# Designing an antibody against a DUF4279 protein

A histidine on a target loop sits among aromatic side chains from both halves of the starting antibody Fv. That target is a DUF4279 domain-containing protein from Jeotgalibacillus.

Target sequence: MVYFKLEAEDFSLEEITARLGISPTLTYKKGDLIHHMEGSSPSFQRSTRWHYGTEEESFDVKVQLDKVLSMLHGKEEVIKTVKTELNAACKIVIVIYMEEGITPGLYLDLPQINFIHSIQAEVDVDLYAHPYADME

Starting design: VH: EVQLQQSGPELVKPGASVKISCKTSGYAFGYYNYYWVKQSLGKSLEWIGGNELRSGKTTYKQFFKGKATLTVDKSSSTAYMELRSLTSEDSAVYYCARGSLWDPYAMGFWGQGTSVTVSS VL: DIVMTQSQKFMSTSVGDRVSVTCKSSQNVYKFLAWYQQKPGQSPKALIYSTSMRASGVPDHFTGSGSGTDFTLTISNVQSADLAEYFCQQYLEYPYTFGGGTKLEIK

Predicted complex (target, then binder):
Amino acid sequence: MVYFKLEAEDFSLEEITARLGISPTLTYKKGDLIHHMEGSSPSFQRSTRWHYGTEEESFDVKVQLDKVLSMLHGKEEVIKTVKTELNAACKIVIVIYMEEGITPGLYLDLPQINFIHSIQAEVDVDLYAHPYADME
Amino acid sequence: EVQLQQSGPELVKPGASVKISCKTSGYAFGYYNYYWVKQSLGKSLEWIGGNELRSGKTTYKQFFKGKATLTVDKSSSTAYMELRSLTSEDSAVYYCARGSLWDPYAMGFWGQGTSVTVSS
Amino acid sequence: DIVMTQSQKFMSTSVGDRVSVTCKSSQNVYKFLAWYQQKPGQSPKALIYSTSMRASGVPDHFTGSGSGTDFTLTISNVQSADLAEYFCQQYLEYPYTFGGGTKLEIK
């Protein structure tokens, strides 16, 4: 799974959606309940987050990354402006679920690296080998 | 393209058991939630329970405890529901559903349904 | 258990109209509310999750709104293909619960 994330303490999700011209795939608003199924005290989002990612479910990280970056193409200046105005963090997040020790590999080519740099985004890779409940 | 392919229709006698399969396409089977829903003719949808594969948790609606058994087979990417001690009240269409990519607790993808008919 | 109520069991409309399907929960479900479409002879299809987020491939003439206990699915510029039954569902907590459904007929 690959997505672009814009995160700041708080901001108008509607305004940012309009400025980027991209429909987000997931958003969180500061103060929203964090969804936990039973057993936990209620906790609430401490920041506002705007995500755009692939809806494609595949093992191929490169194809998903290319798809996300292609949607952001032409948005470089507005992303940088918004980042400065909000004092926001911008990230490309790559989530990898490993099954039976098999991985897709992770490869970033020069055009991908150059584009990610042009929007002042960091790359954050989340690797999941086993859910903790399965590791008893 | 996530697809949930359920096993075919079942015509069974009272007192019998049936095991419905729900085979999923795609990868990362072990990282999703799988839910089961009953729909009797002309009625609303009724949640039966689910398996949370990341946590290993299985939860049932109280009414279905002892009626339904929910299991998963990671090697075949298949979820199962077994219904036992069948009566005419168990006649319904049964759906499996998977959590969505962006919200794992939302039932984002649904199987085509399995008709179970209990007749004497 | 959280009770979900759709007070309108039956609605009739015409192509091009705007229709609102309402749903009320017996307690605060925050934004953990989904809408499903079930066309005759078909399985349910996810339309909306998290109150207002459209599922993949869902046309933008479907919009979800509300929070807490009062929720609305709005169908603008109704099409003949929107002939279906619509269900709300809370997923704040197990057991998940559904509304009784609202059947939309197109004149």

All structures and binding outcomes here are computed rather than measured. Numbering is sequential along each chain. Antibody residues are marked VH or VL, and the rest are the target's.

## Trial 1

Problem: Is VH F29→R/L101→D likely to hurt the interaction?

Solution: Yes, it is predicted to hurt badly. The aspartate lies near target E57, suggesting repulsion where leucine had packed. VH position 29 loses its backbone hydrogen bond to E99, and the antibody shifts. Either mutation could be responsible, and the start remains the working design.

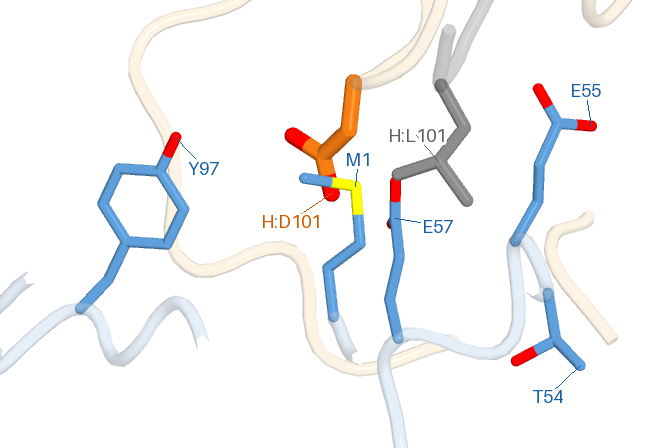
VH L101→D near target M1, E55 and E57, with the old side chain gray, the new orange and target residues blue. The close-ups each come from a single predicted structure, whose polar contacts are dashed; some don't hold up in repeat predictions, and the text doesn't count them.

## Trial 2

Problem: Is VH Y31→F/VL Y94→G deleterious to binding?

Solution: No, it is modelled as roughly neutral. Phenylalanine gives up hydrogen bonds to the target backbone but still rests against Y97 and Y128, while glycine loses M37. The ring at VH 31 may matter more than its hydroxyl. Neither mutation is kept.

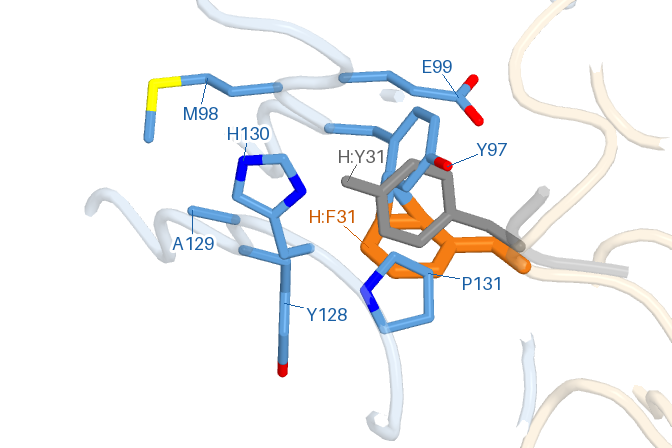
VH Y31→F near target Y97, Y128 and P131.

## Trial 3

Problem: Does VH D103→S/VL Y49→F tend to improve or spoil binding?

Solution: It improves predicted binding, and both mutations enter the working design. Serine only grazes target L26, and phenylalanine forfeits a hydrogen bond to the T25 backbone. Elsewhere, VH L101 trades E57 for Y97. These contacts do not clearly explain the gain.

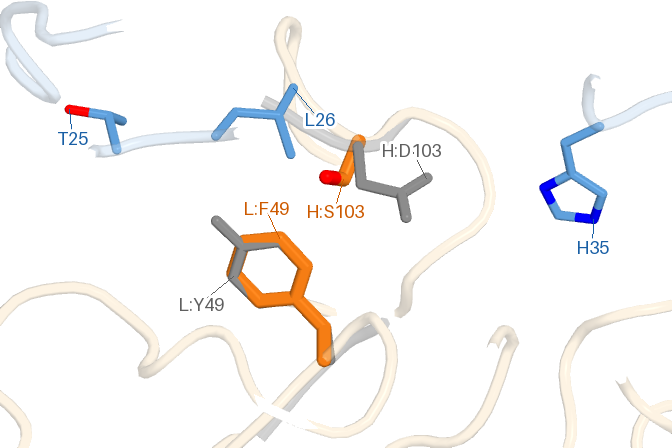
VH D103→S/VL Y49→F near target T25, L26 and H35.

## Trial 4

Problem: What is the expected outcome of VL F32→L/Y96→H?

Solution: Predicted binding is greatly diminished, so the pair is dropped. Leucine keeps target H35 but loses L33, and histidine loses M37. The larger aromatic side chains probably cover this loop better.

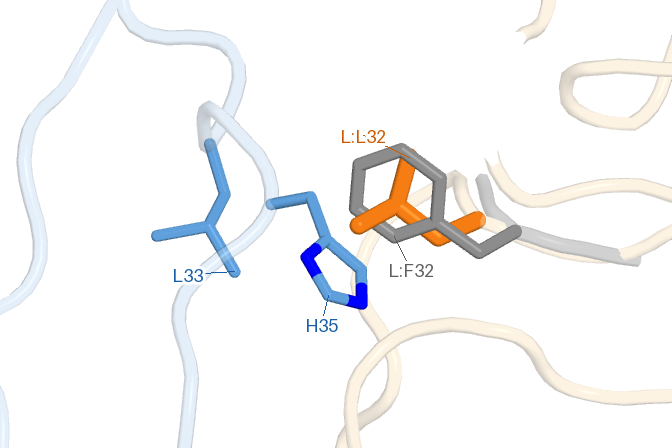
VL F32→L near target L33 and H35.

## Trial 5

Problem: Does the VH Y32→L variant outperform the working design?

Solution: Yes, it is predicted to bind better and is carried forward. Tyrosine lies against target E57 and hydrogen-bonds to it, whereas leucine makes no lasting contact. That loss leaves the improvement unexplained.

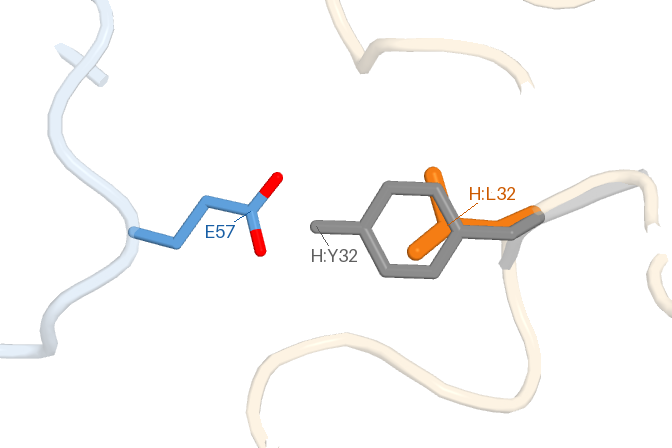
VH Y32→L with target E57.

## Trial 6

Problem: Is VH Y31→D/F109→L likely to hurt the interaction?

Solution: Yes, the modelled interaction weakens, and neither mutation stays. Aspartate loses tyrosine's backbone hydrogen bonds and its packing against target Y97, Y128 and A129. Since VH F109 only brushes E57, the missing tyrosine is the likelier cause, though it is not tested alone.

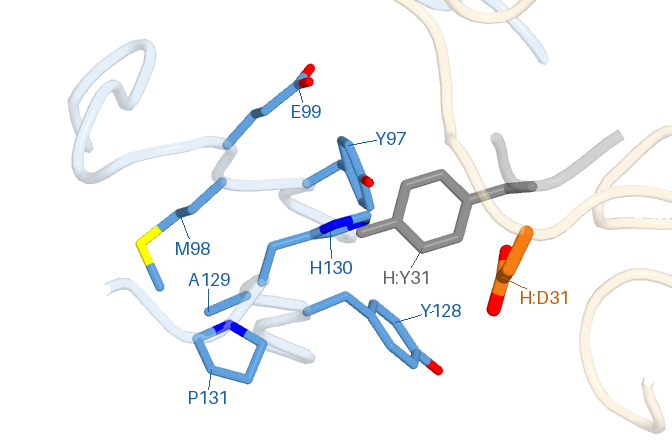
VH Y31→D with target Y97, Y128 and A129.

## Trial 7

Problem: Is VH Y27→R/VL Y30→F deleterious to binding?

Solution: Yes, it is computed to be deleterious and is discarded. Arginine retains target F59 but loses E57 and S58, including a backbone hydrogen bond. VL F30 still meets L33, which points toward the VH mutation.

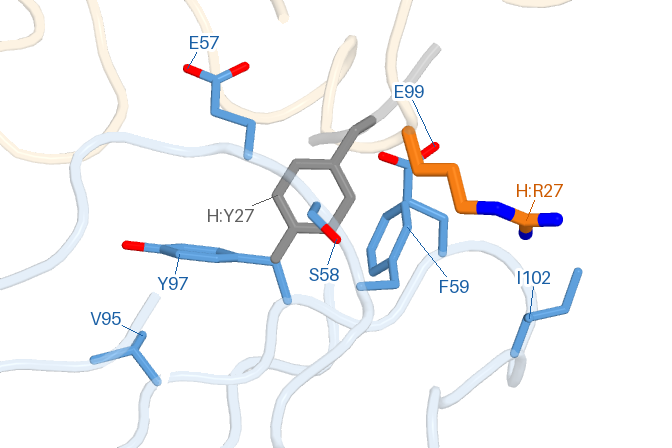
VH Y27→R near target E57, S58 and F59.

## Trial 8

Problem: Does VH S103→D/P104→Q improve or spoil binding?

Solution: It improves modelled binding, and both mutations are adopted, restoring the original aspartate. That residue just skims target H35, and glutamine has no stable contact. Elsewhere, VH R54 settles against Y128 and VL F49 against L26. Replacing the rigid proline may let CDR-H3 adjust, but neither mutation can take sole credit.

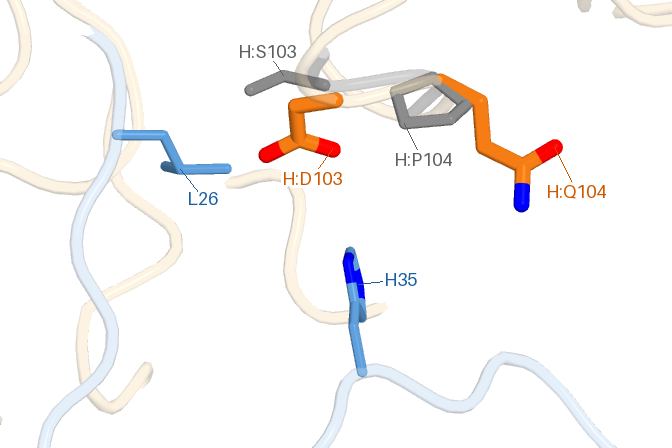
VH S103→D/P104→Q with target L26 and H35.

## Trial 9

Problem: What is the expected outcome of VL M53→K?

Solution: Diminished binding is predicted, so methionine stays. Lysine leaves target L26 for T25 and forms a salt bridge with E55, while VH W102 loses T25 and H51. The new charge pair apparently fails to repay the lost packing.

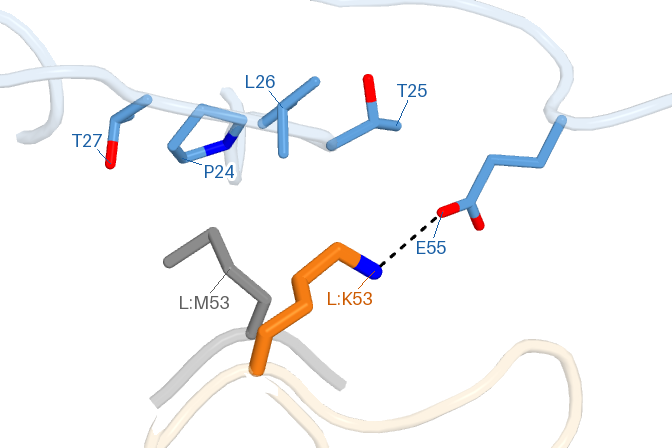
VL M53→K near target T25, L26 and E55.

## Trial 10

Problem: Does the VH W102→F variant outperform the working design?

Solution: No, it underperforms in the prediction and is set aside. Tryptophan spans target M1, Y3, T25, L26, H51 and G53 and hydrogen-bonds to the T54 backbone. Phenylalanine reaches only M1 and E55. Its smaller ring and missing NH donor plausibly explain the decline.

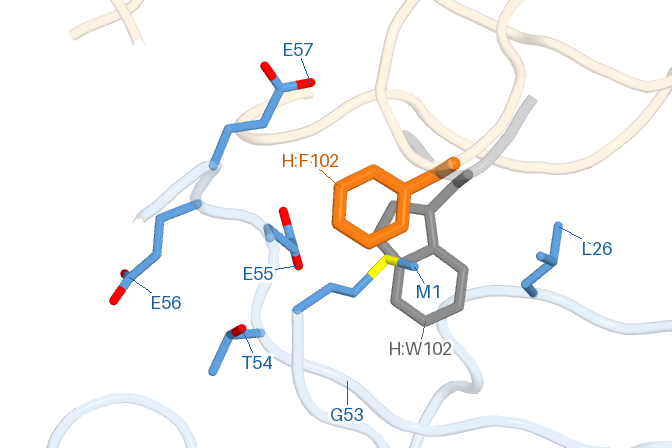
VH W102→F near target M1, L26, T54 and E55.

## Trial 11

Problem: Is VH Y27→F/Y31→S likely to hurt the interaction?

Solution: Yes, predicted binding suffers, and both tyrosines stay. Phenylalanine keeps target E57 and F59 but cannot hydrogen-bond to the S58 backbone. Serine loses hold of the Y97 and Y128 patch altogether, again suggesting that VH 31 benefits from a ring.

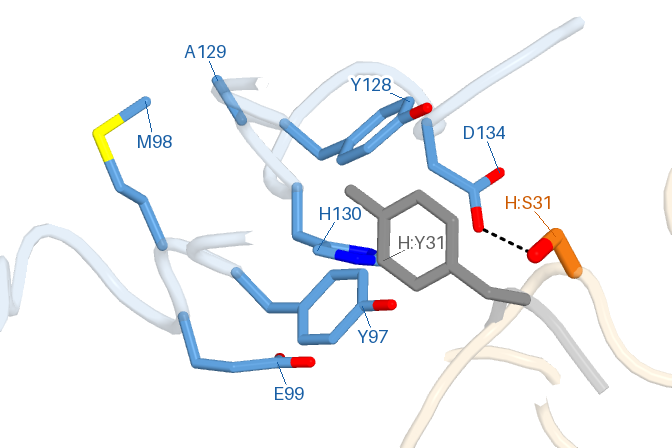
VH Y31→S with target Y97, E99 and Y128.

## Trial 12

Problem: Is VH Y27→N/Y105→R deleterious to binding?

Solution: Yes, severely so in the prediction, and the pair is rejected. Asparagine holds target F59 but not E57 or S58. Arginine hydrogen-bonds to H35 but gives up M37. Removing both broad rings probably costs more than the new bond returns.

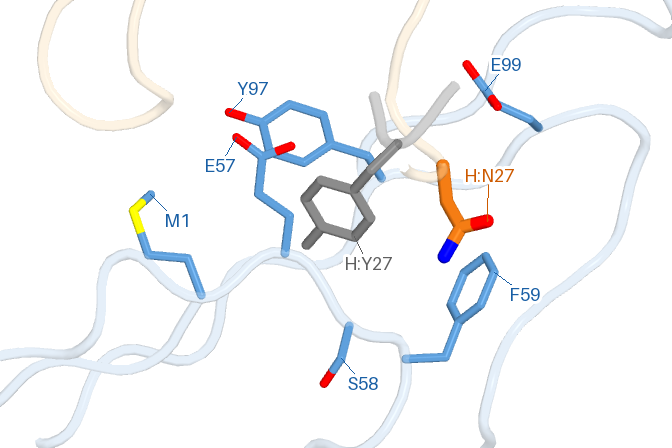
VH Y27→N near target E57, S58 and F59.

## Trial 13

Problem: Does VH L101→R tend to improve or spoil binding?

Solution: It worsens computed binding, so leucine remains. Arginine preserves packing with target E57 and Y97 and adds M1, yet forms no salt bridge. Elsewhere, the VH K57 salt bridge to E38 and the VL S56 hydrogen bond to E55 disappear. With trial 1, this suggests that neither charge suits the position.

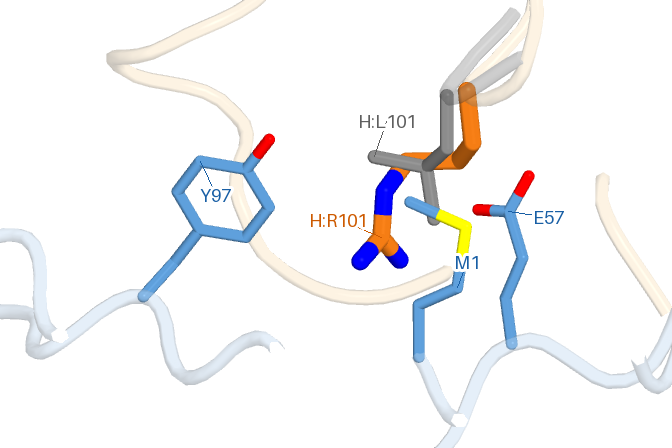
VH L101→R near target M1, E57 and Y97.

## Trial 14

Problem: What is the expected outcome of VH A28→V/VL M53→W?

Solution: Much weaker binding is expected, and neither mutation is retained. Valine still meets target Y97 and tryptophan L26, but the backbone hydrogen bond from VH 28 to E99 is gone, and VL F49 loses L26. Extra bulk at either position may disturb the fit.

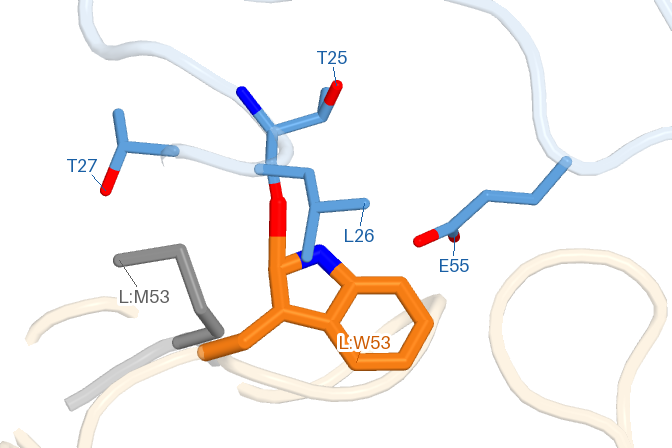
VL M53→W near target T25, L26 and T27.

## Trial 15

Problem: Does the VL F49→L/L92→F variant outperform the working design?

Solution: No, its predicted binding is weaker, so it is dropped. VL L49 loses target L26, while VL F92 adds L33 and H36 and keeps its backbone hydrogen bond to H35. Those gains may be outweighed by the loss at L26 and by VH R54 and VH K57 parting from Y128 and E38.

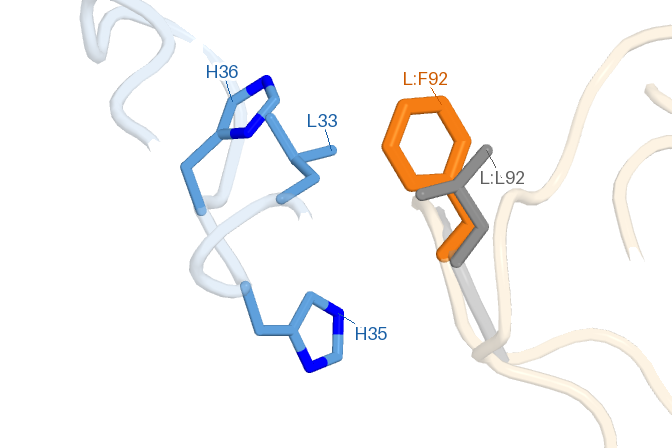
VL L92→F near target L33, H35 and H36.

## What this target wants

The best design comes from trial 8. It carries VH Y32→L/VH P104→Q/VL Y49→F and is predicted to bind far better than the start, with a confidently modelled interface.

Final design: VH: EVQLQQSGPELVKPGASVKISCKTSGYAFGYLNYYWVKQSLGKSLEWIGGNELRSGKTTYKQFFKGKATLTVDKSSSTAYMELRSLTSEDSAVYYCARGSLWDQYAMGFWGQGTSVTVSS VL: DIVMTQSQKFMSTSVGDRVSVTCKSSQNVYKFLAWYQQKPGQSPKALIFSTSMRASGVPDHFTGSGSGTDFTLTISNVQSADLAEYFCQQYLEYPYTFGGGTKLEIK

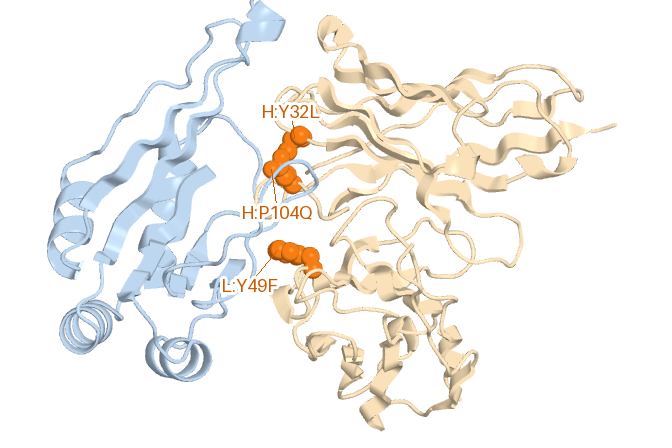
The final complex, with the target pale blue, the antibody pale orange and side chains that differ from the start as orange spheres.

The predictions favor broad aromatic contacts, most directly tryptophan at VH 102 across the patch around target M1 and L26. Paired mutations also support tyrosine at VH 27 against E57 through F59, a ring at VH 31 against Y97 and Y128, and aromatics at VH 105, VL 32 and VL 96 around the H35 loop.

Around these, they favor leucine at VH 101, a small alanine at VH 28, and VL F49 and VL M53 against L26. VH R98, VH K57 and VL K31 form salt bridges to E57, E38 and D32, though none is tested by mutation. VH L32 and VH Q104 belong to improved designs despite lacking stable contacts.

The predictions discourage shrinking the main aromatic side chains, placing a charge at VH 101 or lysine at VL 53, and enlarging VH 28 and VL 53 together.